A nanobody against a RelE/ParE family toxin

The target is a type II toxin-antitoxin system RelE/ParE family toxin from a Marinimicrobia bacterium.

Target sequence: MSRKKGDREKQIEDSKMRWLTRYTDWAVKRLRFDEFDEASANEFLLKVKAEILKRFPGREKEYFLIYHRRFARILLKRGIIIELYDSNAIN

Starting nanobody, numbered sequentially along the chain: QVQLQESGGGLVAAGGSLRLSCAASGNIDRIYMMGWYRQAPGKERELVASITDDGDTDYADSVKGRFTISRDNAKNTVYLAMASLKPEDTAVYYCAALHRAAGFRGYYTEKDYNYWGQGTQVTVSS

All structures and effects described here come from computational prediction, not measurement, and real binding may differ.

Q: In the starting binder, CDR1 Asp29 touches target Val28 and forms salt bridges with Arg32 and Arg70. CDR3 Arg105 rests on target Met17, its backbone hydrogen-bonded to Arg59. Do p.Asp29Glu and p.Arg105Gln together strengthen predicted binding?

A: Yes, and this mutant becomes the running best. Glu29 keeps the salt bridges, loses Val28 and adds a backbone hydrogen bond to target Arg70, while Gln105 preserves the old contacts. A longer acid or less positive charge near Arg59 may help, but their effects cannot be separated.

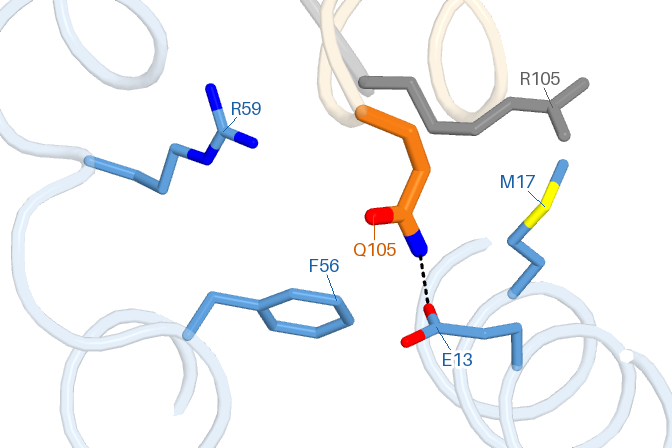
The p.Arg105Gln site, with the old side chain gray, the new one orange, and target Glu13, Met17, Phe56 and Arg59 blue. The close-ups each come from a single predicted structure, whose polar contacts are dashed; only those that persist from model to model count as bonds in the text.

Q: CDR3 Arg100 lies against target Ile66, Tyr67 and Arg70 and hydrogen-bonds to the Ile66 backbone, despite the like charges of Arg70 and Arg73 nearby. Binder Gly103 grazes Ile66. How should a mutant with p.Arg100Lys and p.Gly103Asn rank against the running best?

A: Far below it, with no reliable complex predicted. Lysine keeps the charge but lacks arginine's flat hydrogen-bonding group, and asparagine may restrict the loop. Either could be responsible.

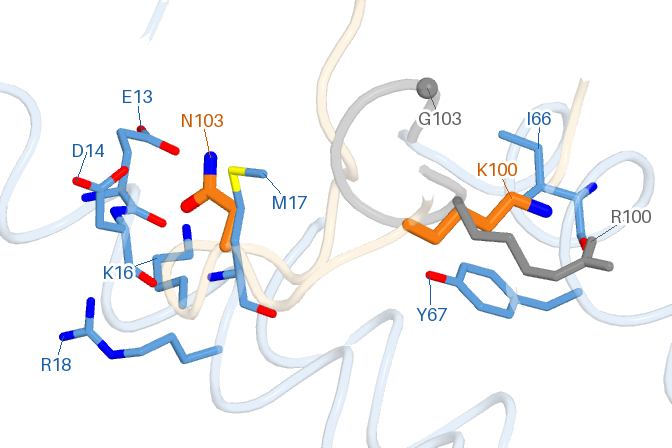
Mutations p.Arg100Lys and p.Gly103Asn, laid onto the earlier pose, near target Met17, Ile66 and Tyr67.

Q: CDR1 Tyr32 contacts target Ile66, and CDR2 Asp53 forms a salt bridge with target Arg73. If built, would a mutant with p.Tyr32Phe and p.Asp53His beat the running best?

A: Probably not; it is predicted to fall far short and has no dependable placement. Histidine gives up the acid facing Arg73, a plausible cost, though the missing tyrosine hydroxyl could also matter.

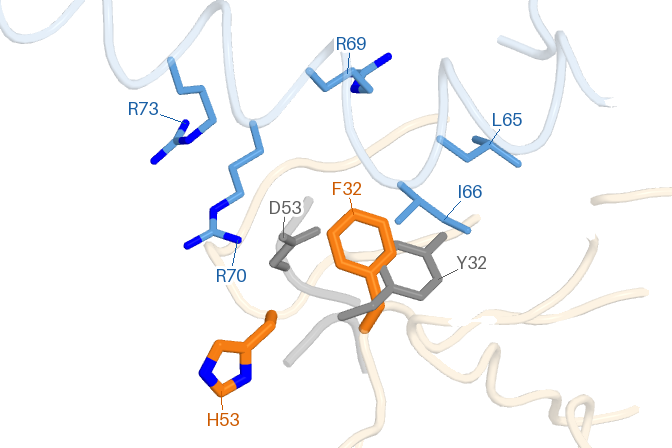
Mutations p.Tyr32Phe and p.Asp53His beside target Ile66, Arg69, Arg70 and Arg73.

Q: CDR3 Ala101 sits against target Met17. Does p.Ala101Tyr strengthen predicted binding?

A: No, predicted binding gets much weaker, and the binder's position becomes uncertain. The large ring may be hard to accommodate with the loop in its present form.

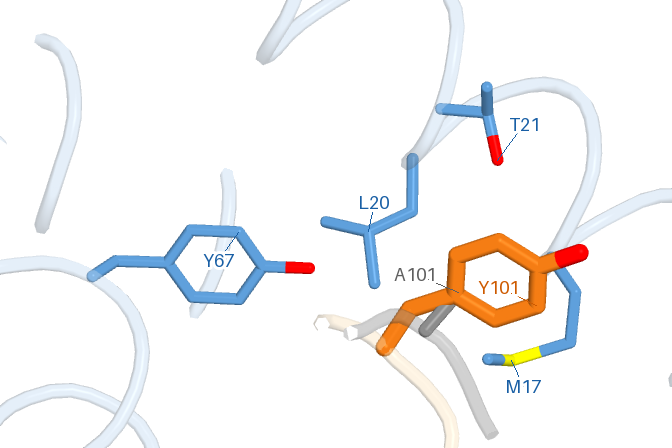
Mutation p.Ala101Tyr near target Met17, Leu20, Thr21 and Tyr67.

Q: CDR3 Tyr107 makes no lasting contact with the target. Where should the p.Tyr107Arg mutant rank against the running best?

A: Above it in the prediction, so it takes over. Arg107 forms a salt bridge with target Asp14, on an acidic stretch of the toxin. That pairing seems to outweigh the loss of binder Phe104's contact with Ile66 and of the backbone hydrogen bonds from Glu29 to Arg70 and Gln105 to Arg59.

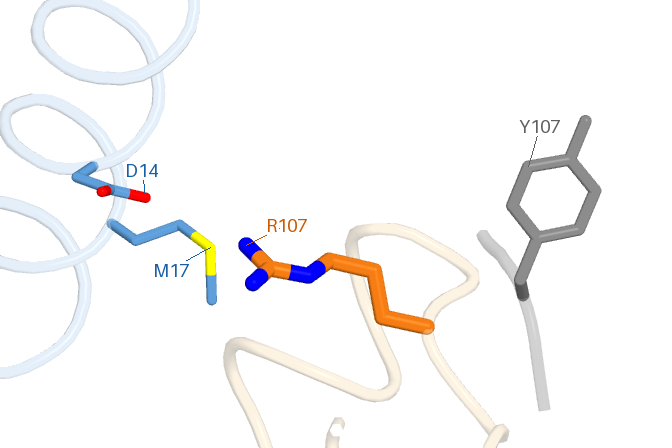
Mutation p.Tyr107Arg with target Asp14 and Met17.

Q: CDR3 Phe104 nestles among target Leu20, Ile52, Phe56, Arg59, Glu62, Tyr63 and Tyr67, with its backbone hydrogen-bonded to Arg59. Assuming p.Phe104Val were made, would it outdo the running best?

A: Probably not; it is expected to do far worse, and no convincing complex emerges. Valine is hydrophobic but probably too short to fill this largely nonpolar pocket.

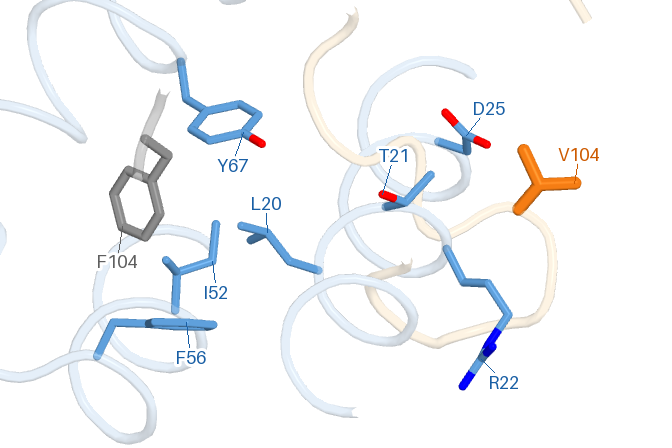
Mutation p.Phe104Val, laid onto the earlier pose, with target Leu20, Ile52, Phe56 and Tyr67.

Q: Binder Asp53 pairs with target Arg73, and binder Arg100 lies along target Ile66, Tyr67 and Arg70. Do p.Asp53Leu and p.Arg100Trp tighten predicted binding?

A: No, it weakens sharply, leaving no trustworthy pose. Leucine cannot form the salt bridge, and tryptophan may not reproduce arginine's bond to the Ile66 backbone. The blame cannot be divided.

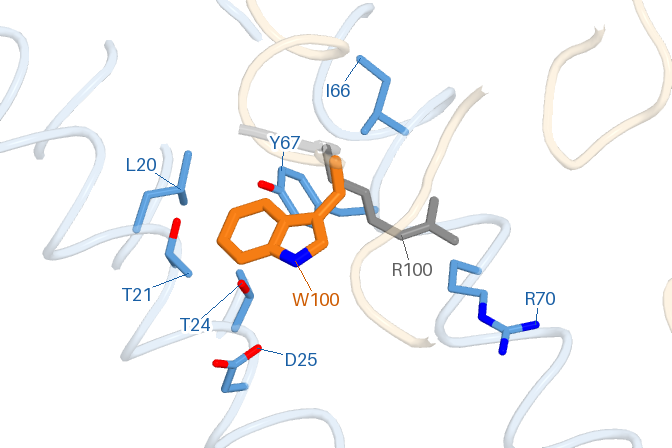
Mutation p.Arg100Trp, laid onto the earlier pose, near target Ile66, Tyr67 and Arg70.

Q: CDR2 Asp54 touches target Arg69 and forms salt bridges with it and Arg73, while binder Phe104 occupies the pocket. How should a mutant with p.Asp54Tyr and p.Phe104Asp rank?

A: Far below the running best, as the prediction finds no secure docking. Both changes look costly, since one removes an acid from a basic patch and the other puts an acid among nonpolar side chains, near target Glu62.

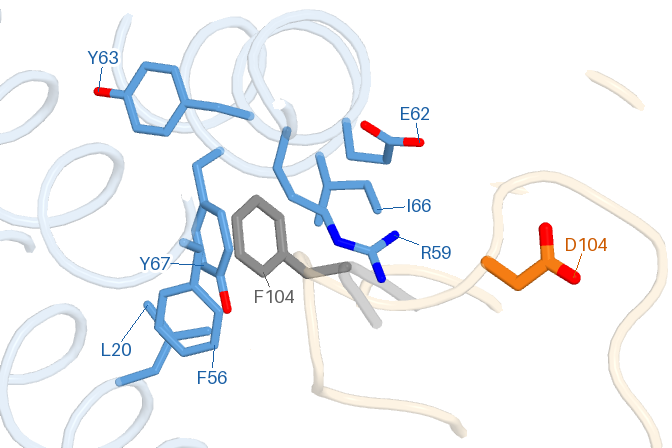
Mutation p.Phe104Asp, laid onto the earlier pose, among target Leu20, Phe56, Glu62, Tyr63 and Tyr67.

Q: Binder Arg100 bonds to the target's Ile66 backbone while sitting close to the positive Arg70 and Arg73. Would p.Arg100Tyr alone beat the running best?

A: Probably not; the prediction is far poorer, with no settled pose. This isolates position 100, and suggests that arginine's shape and hydrogen bond are worth more than relief from charge repulsion.

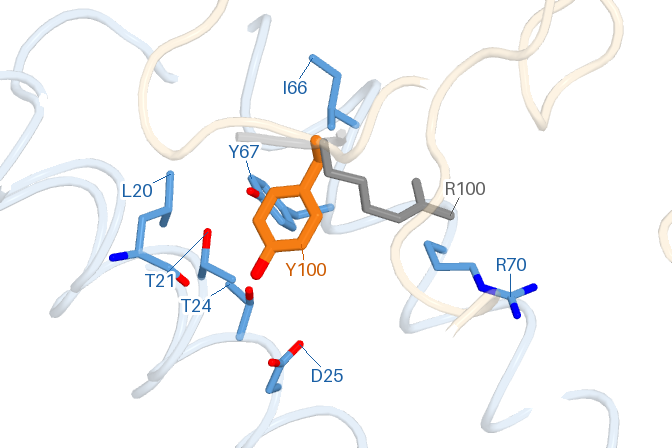
Mutation p.Arg100Tyr, laid onto the earlier pose, beside target Ile66, Tyr67 and Arg70.

Q: Binder Glu29 now touches target Val28 and pairs with Arg70, and binder Tyr32 rests on target Ile66. Do p.Glu29Asp and p.Tyr32Ile improve predicted binding?

A: No, it falls steeply and the complex is no longer well defined. The starting binder docks with Asp29, so suspicion leans toward losing the Tyr32 ring, though neither change is tested alone.

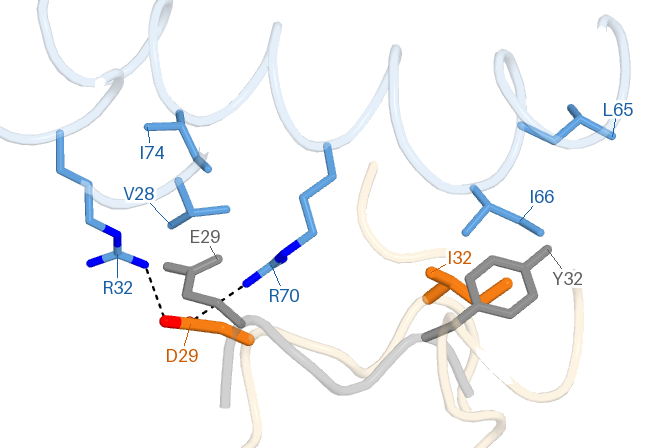
Mutations p.Glu29Asp and p.Tyr32Ile near target Val28, Arg32, Ile66 and Arg70.

Q: Binder Tyr32 and Arg100 both contact target Ile66. Where should p.Tyr32Phe combined with p.Arg100Tyr rank against the running best?

A: Far below it, again without a credible predicted pose. Since p.Arg100Tyr does this by itself, the mutant reveals little about Phe32 except that it provides no rescue.

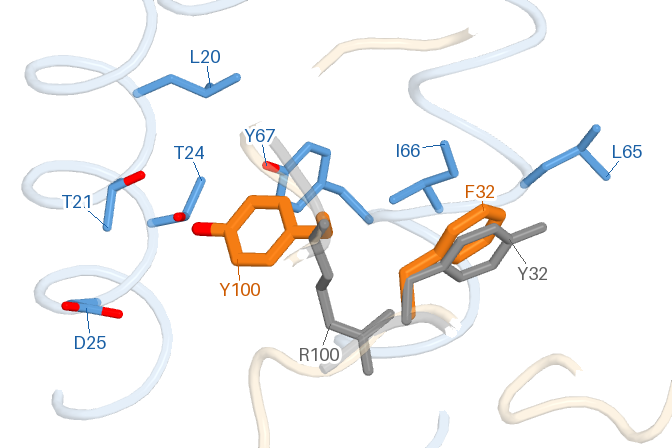
Mutations p.Arg100Tyr and p.Tyr32Phe, laid onto the earlier pose, with target Leu65, Ile66 and Tyr67.

Q: CDR3 Tyr108 only brushes target Ile66. If p.Tyr108Phe were built, would it surpass the running best?

A: Probably not; it is predicted to fall short. Phe108 has no steady contact with the target. So marginal a loss hardly explains the result, and the hydroxyl may instead support the loop's shape.

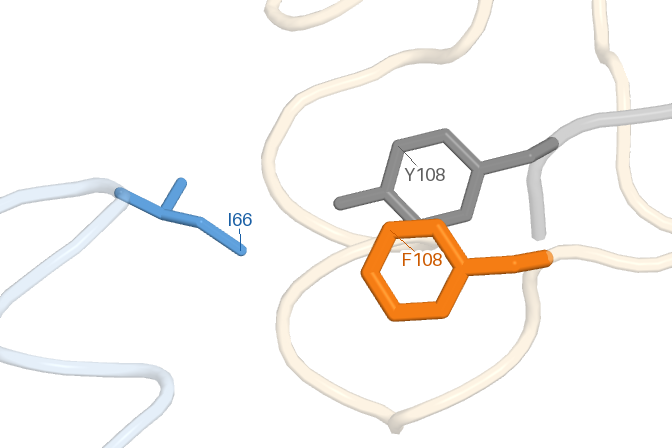
Mutation p.Tyr108Phe and target Ile66.

Q: Binder Phe104 fills the pocket lined by target Leu20, Ile52, Phe56, Tyr63 and Tyr67. Does p.Phe104Leu strengthen predicted binding?

A: No, it stays about the same, and Phe104 is kept. Leu104 holds the pocket contacts except Ile52, and binder Gln105 regains its backbone hydrogen bond to target Arg59. An aromatic ring appears unnecessary if the side chain reaches farther than valine's.

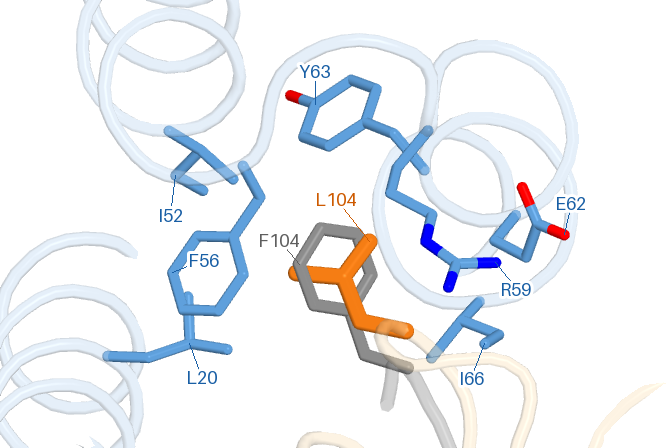
Mutation p.Phe104Leu among target Leu20, Ile52, Phe56, Arg59 and Tyr63.

Q: In that same pocket, binder Phe104 reaches target Ile52 but not Ile66. How should p.Phe104Met rank against the running best?

A: Above it in predicted binding, and it becomes the running best. Met104 gives up Ile52, gains Ile66 and keeps the backbone bond to Arg59, though it no longer packs against that residue. Binder Gln105 now touches target Glu13 and recovers its own backbone bond to Arg59. A long, flexible hydrophobic chain may let the loop settle more comfortably.

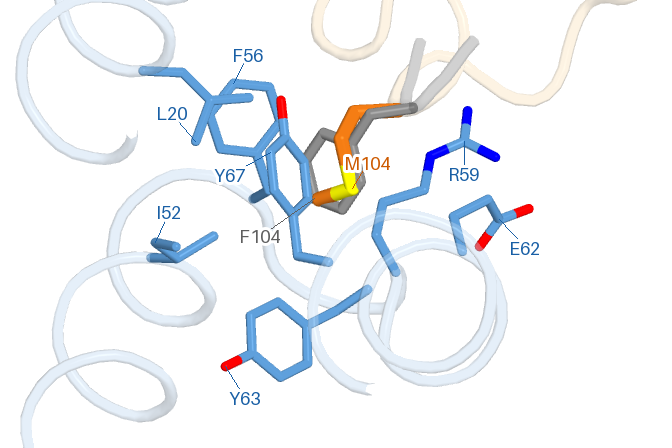
Mutation p.Phe104Met among target Leu20, Phe56, Glu62, Tyr63 and Tyr67.

Q: CDR2 Thr52 lightly touches target Arg69. Binder Ala101 contacts target Met17, and its backbone hydrogen-bonds to Tyr67. Would a mutant with p.Thr52Asn and p.Ala101Tyr beat the running best?

A: Most likely, yes, according to the prediction, and both mutations are carried forward. Asn52 still just grazes Arg69. Tyr101 loses the Tyr67 bond but hydrogen-bonds to target Glu13 and spreads over Glu13, Lys16, Met17, Leu20 and Phe56. Binder His99 shifts from target Thr21 to Met17, Gln105 shifts from Glu13 to Phe56, and Arg100 is no longer close to Arg73.

The ring's broad contact plausibly helps, yet the same mutation fares very poorly in the earlier background. Met104, Arg107 or Asn52 may make it acceptable here, but no mutant shows which.

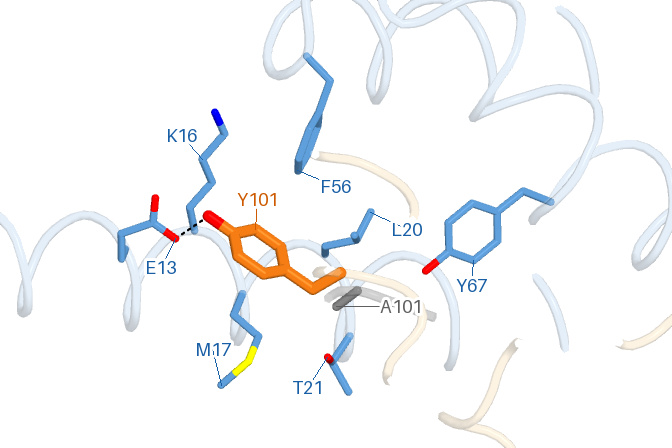
Mutation p.Ala101Tyr with target Glu13, Lys16, Met17, Leu20 and Phe56.

Q: Binder Asp54 forms salt bridges with target Arg69 and Arg73, and binder Arg107 now pairs with target Glu13. Do p.Asp54Gln and p.Arg107His strengthen predicted binding?

A: No, it gets weaker, and neither is kept. Gln54 still touches Arg69 but offers Arg73 only a hydrogen bond, and His107 makes no stable contact. Binder Asp53 also loses its bridge to Arg73, and Tyr101 and Gln105 lose some packing. New hydrogen bonds from binder Glu29 to Arg70 and Gln105 to Glu13 apparently cannot replace the charge pairs.

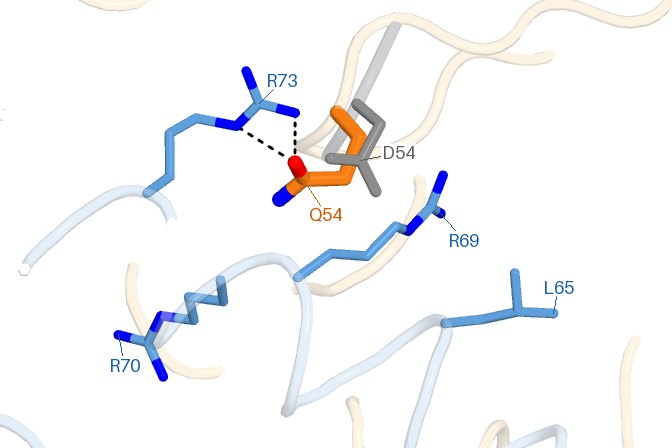
Mutation p.Asp54Gln beside target Arg69, Arg70 and Arg73.

The best design overall carries p.Asp29Glu, p.Thr52Asn, p.Ala101Tyr, p.Phe104Met, p.Arg105Gln and p.Tyr107Arg. It is predicted to bind far better than the starting nanobody, with a confidently modelled interface.

Final sequence: QVQLQESGGGLVAAGGSLRLSCAASGNIERIYMMGWYRQAPGKERELVASINDDGDTDYADSVKGRFTISRDNAKNTVYLAMASLKPEDTAVYYCAALHRYAGMQGRYTEKDYNYWGQGTQVTVSS

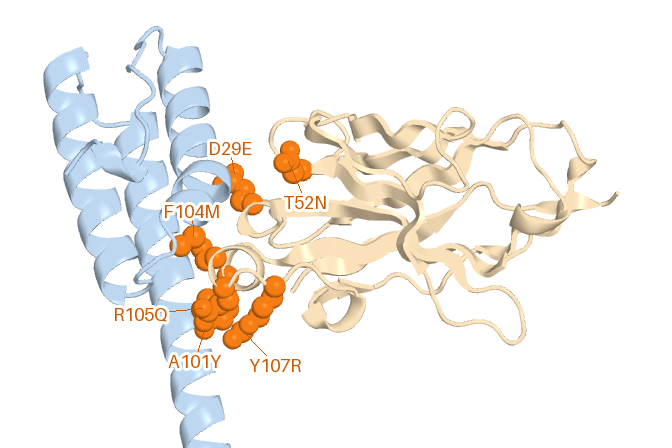
The final complex, with the target pale blue, the binder pale orange and side chains that differ from the start as orange spheres.

The predictions favor a hydrophobic side chain of sufficient reach at binder position 104, in the pocket around target Leu20, Phe56, Tyr63 and Tyr67. Methionine does best, with leucine and phenylalanine workable. They also favor Arg100 against target Ile66 and Tyr67. Tyr101 fits over target Met17 and Leu20, but only with suitable residues elsewhere in the binder.

Around this core, the predictions favor complementary charges. Binder Glu29 faces target Arg32 and Arg70, while binder Asp53, Asp54 and Asp56 face Arg69 and Arg73. Binder Arg30 meets target Asp25, and Arg107 meets Glu13 or Asp14.

The changes to avoid are shrinking position 104 to valine, replacing Arg100 and removing the Tyr108 hydroxyl. Charging position 104, neutralizing Asp53 or Asp54, and replacing Tyr32 also look unfavorable, although that evidence comes only from paired mutations.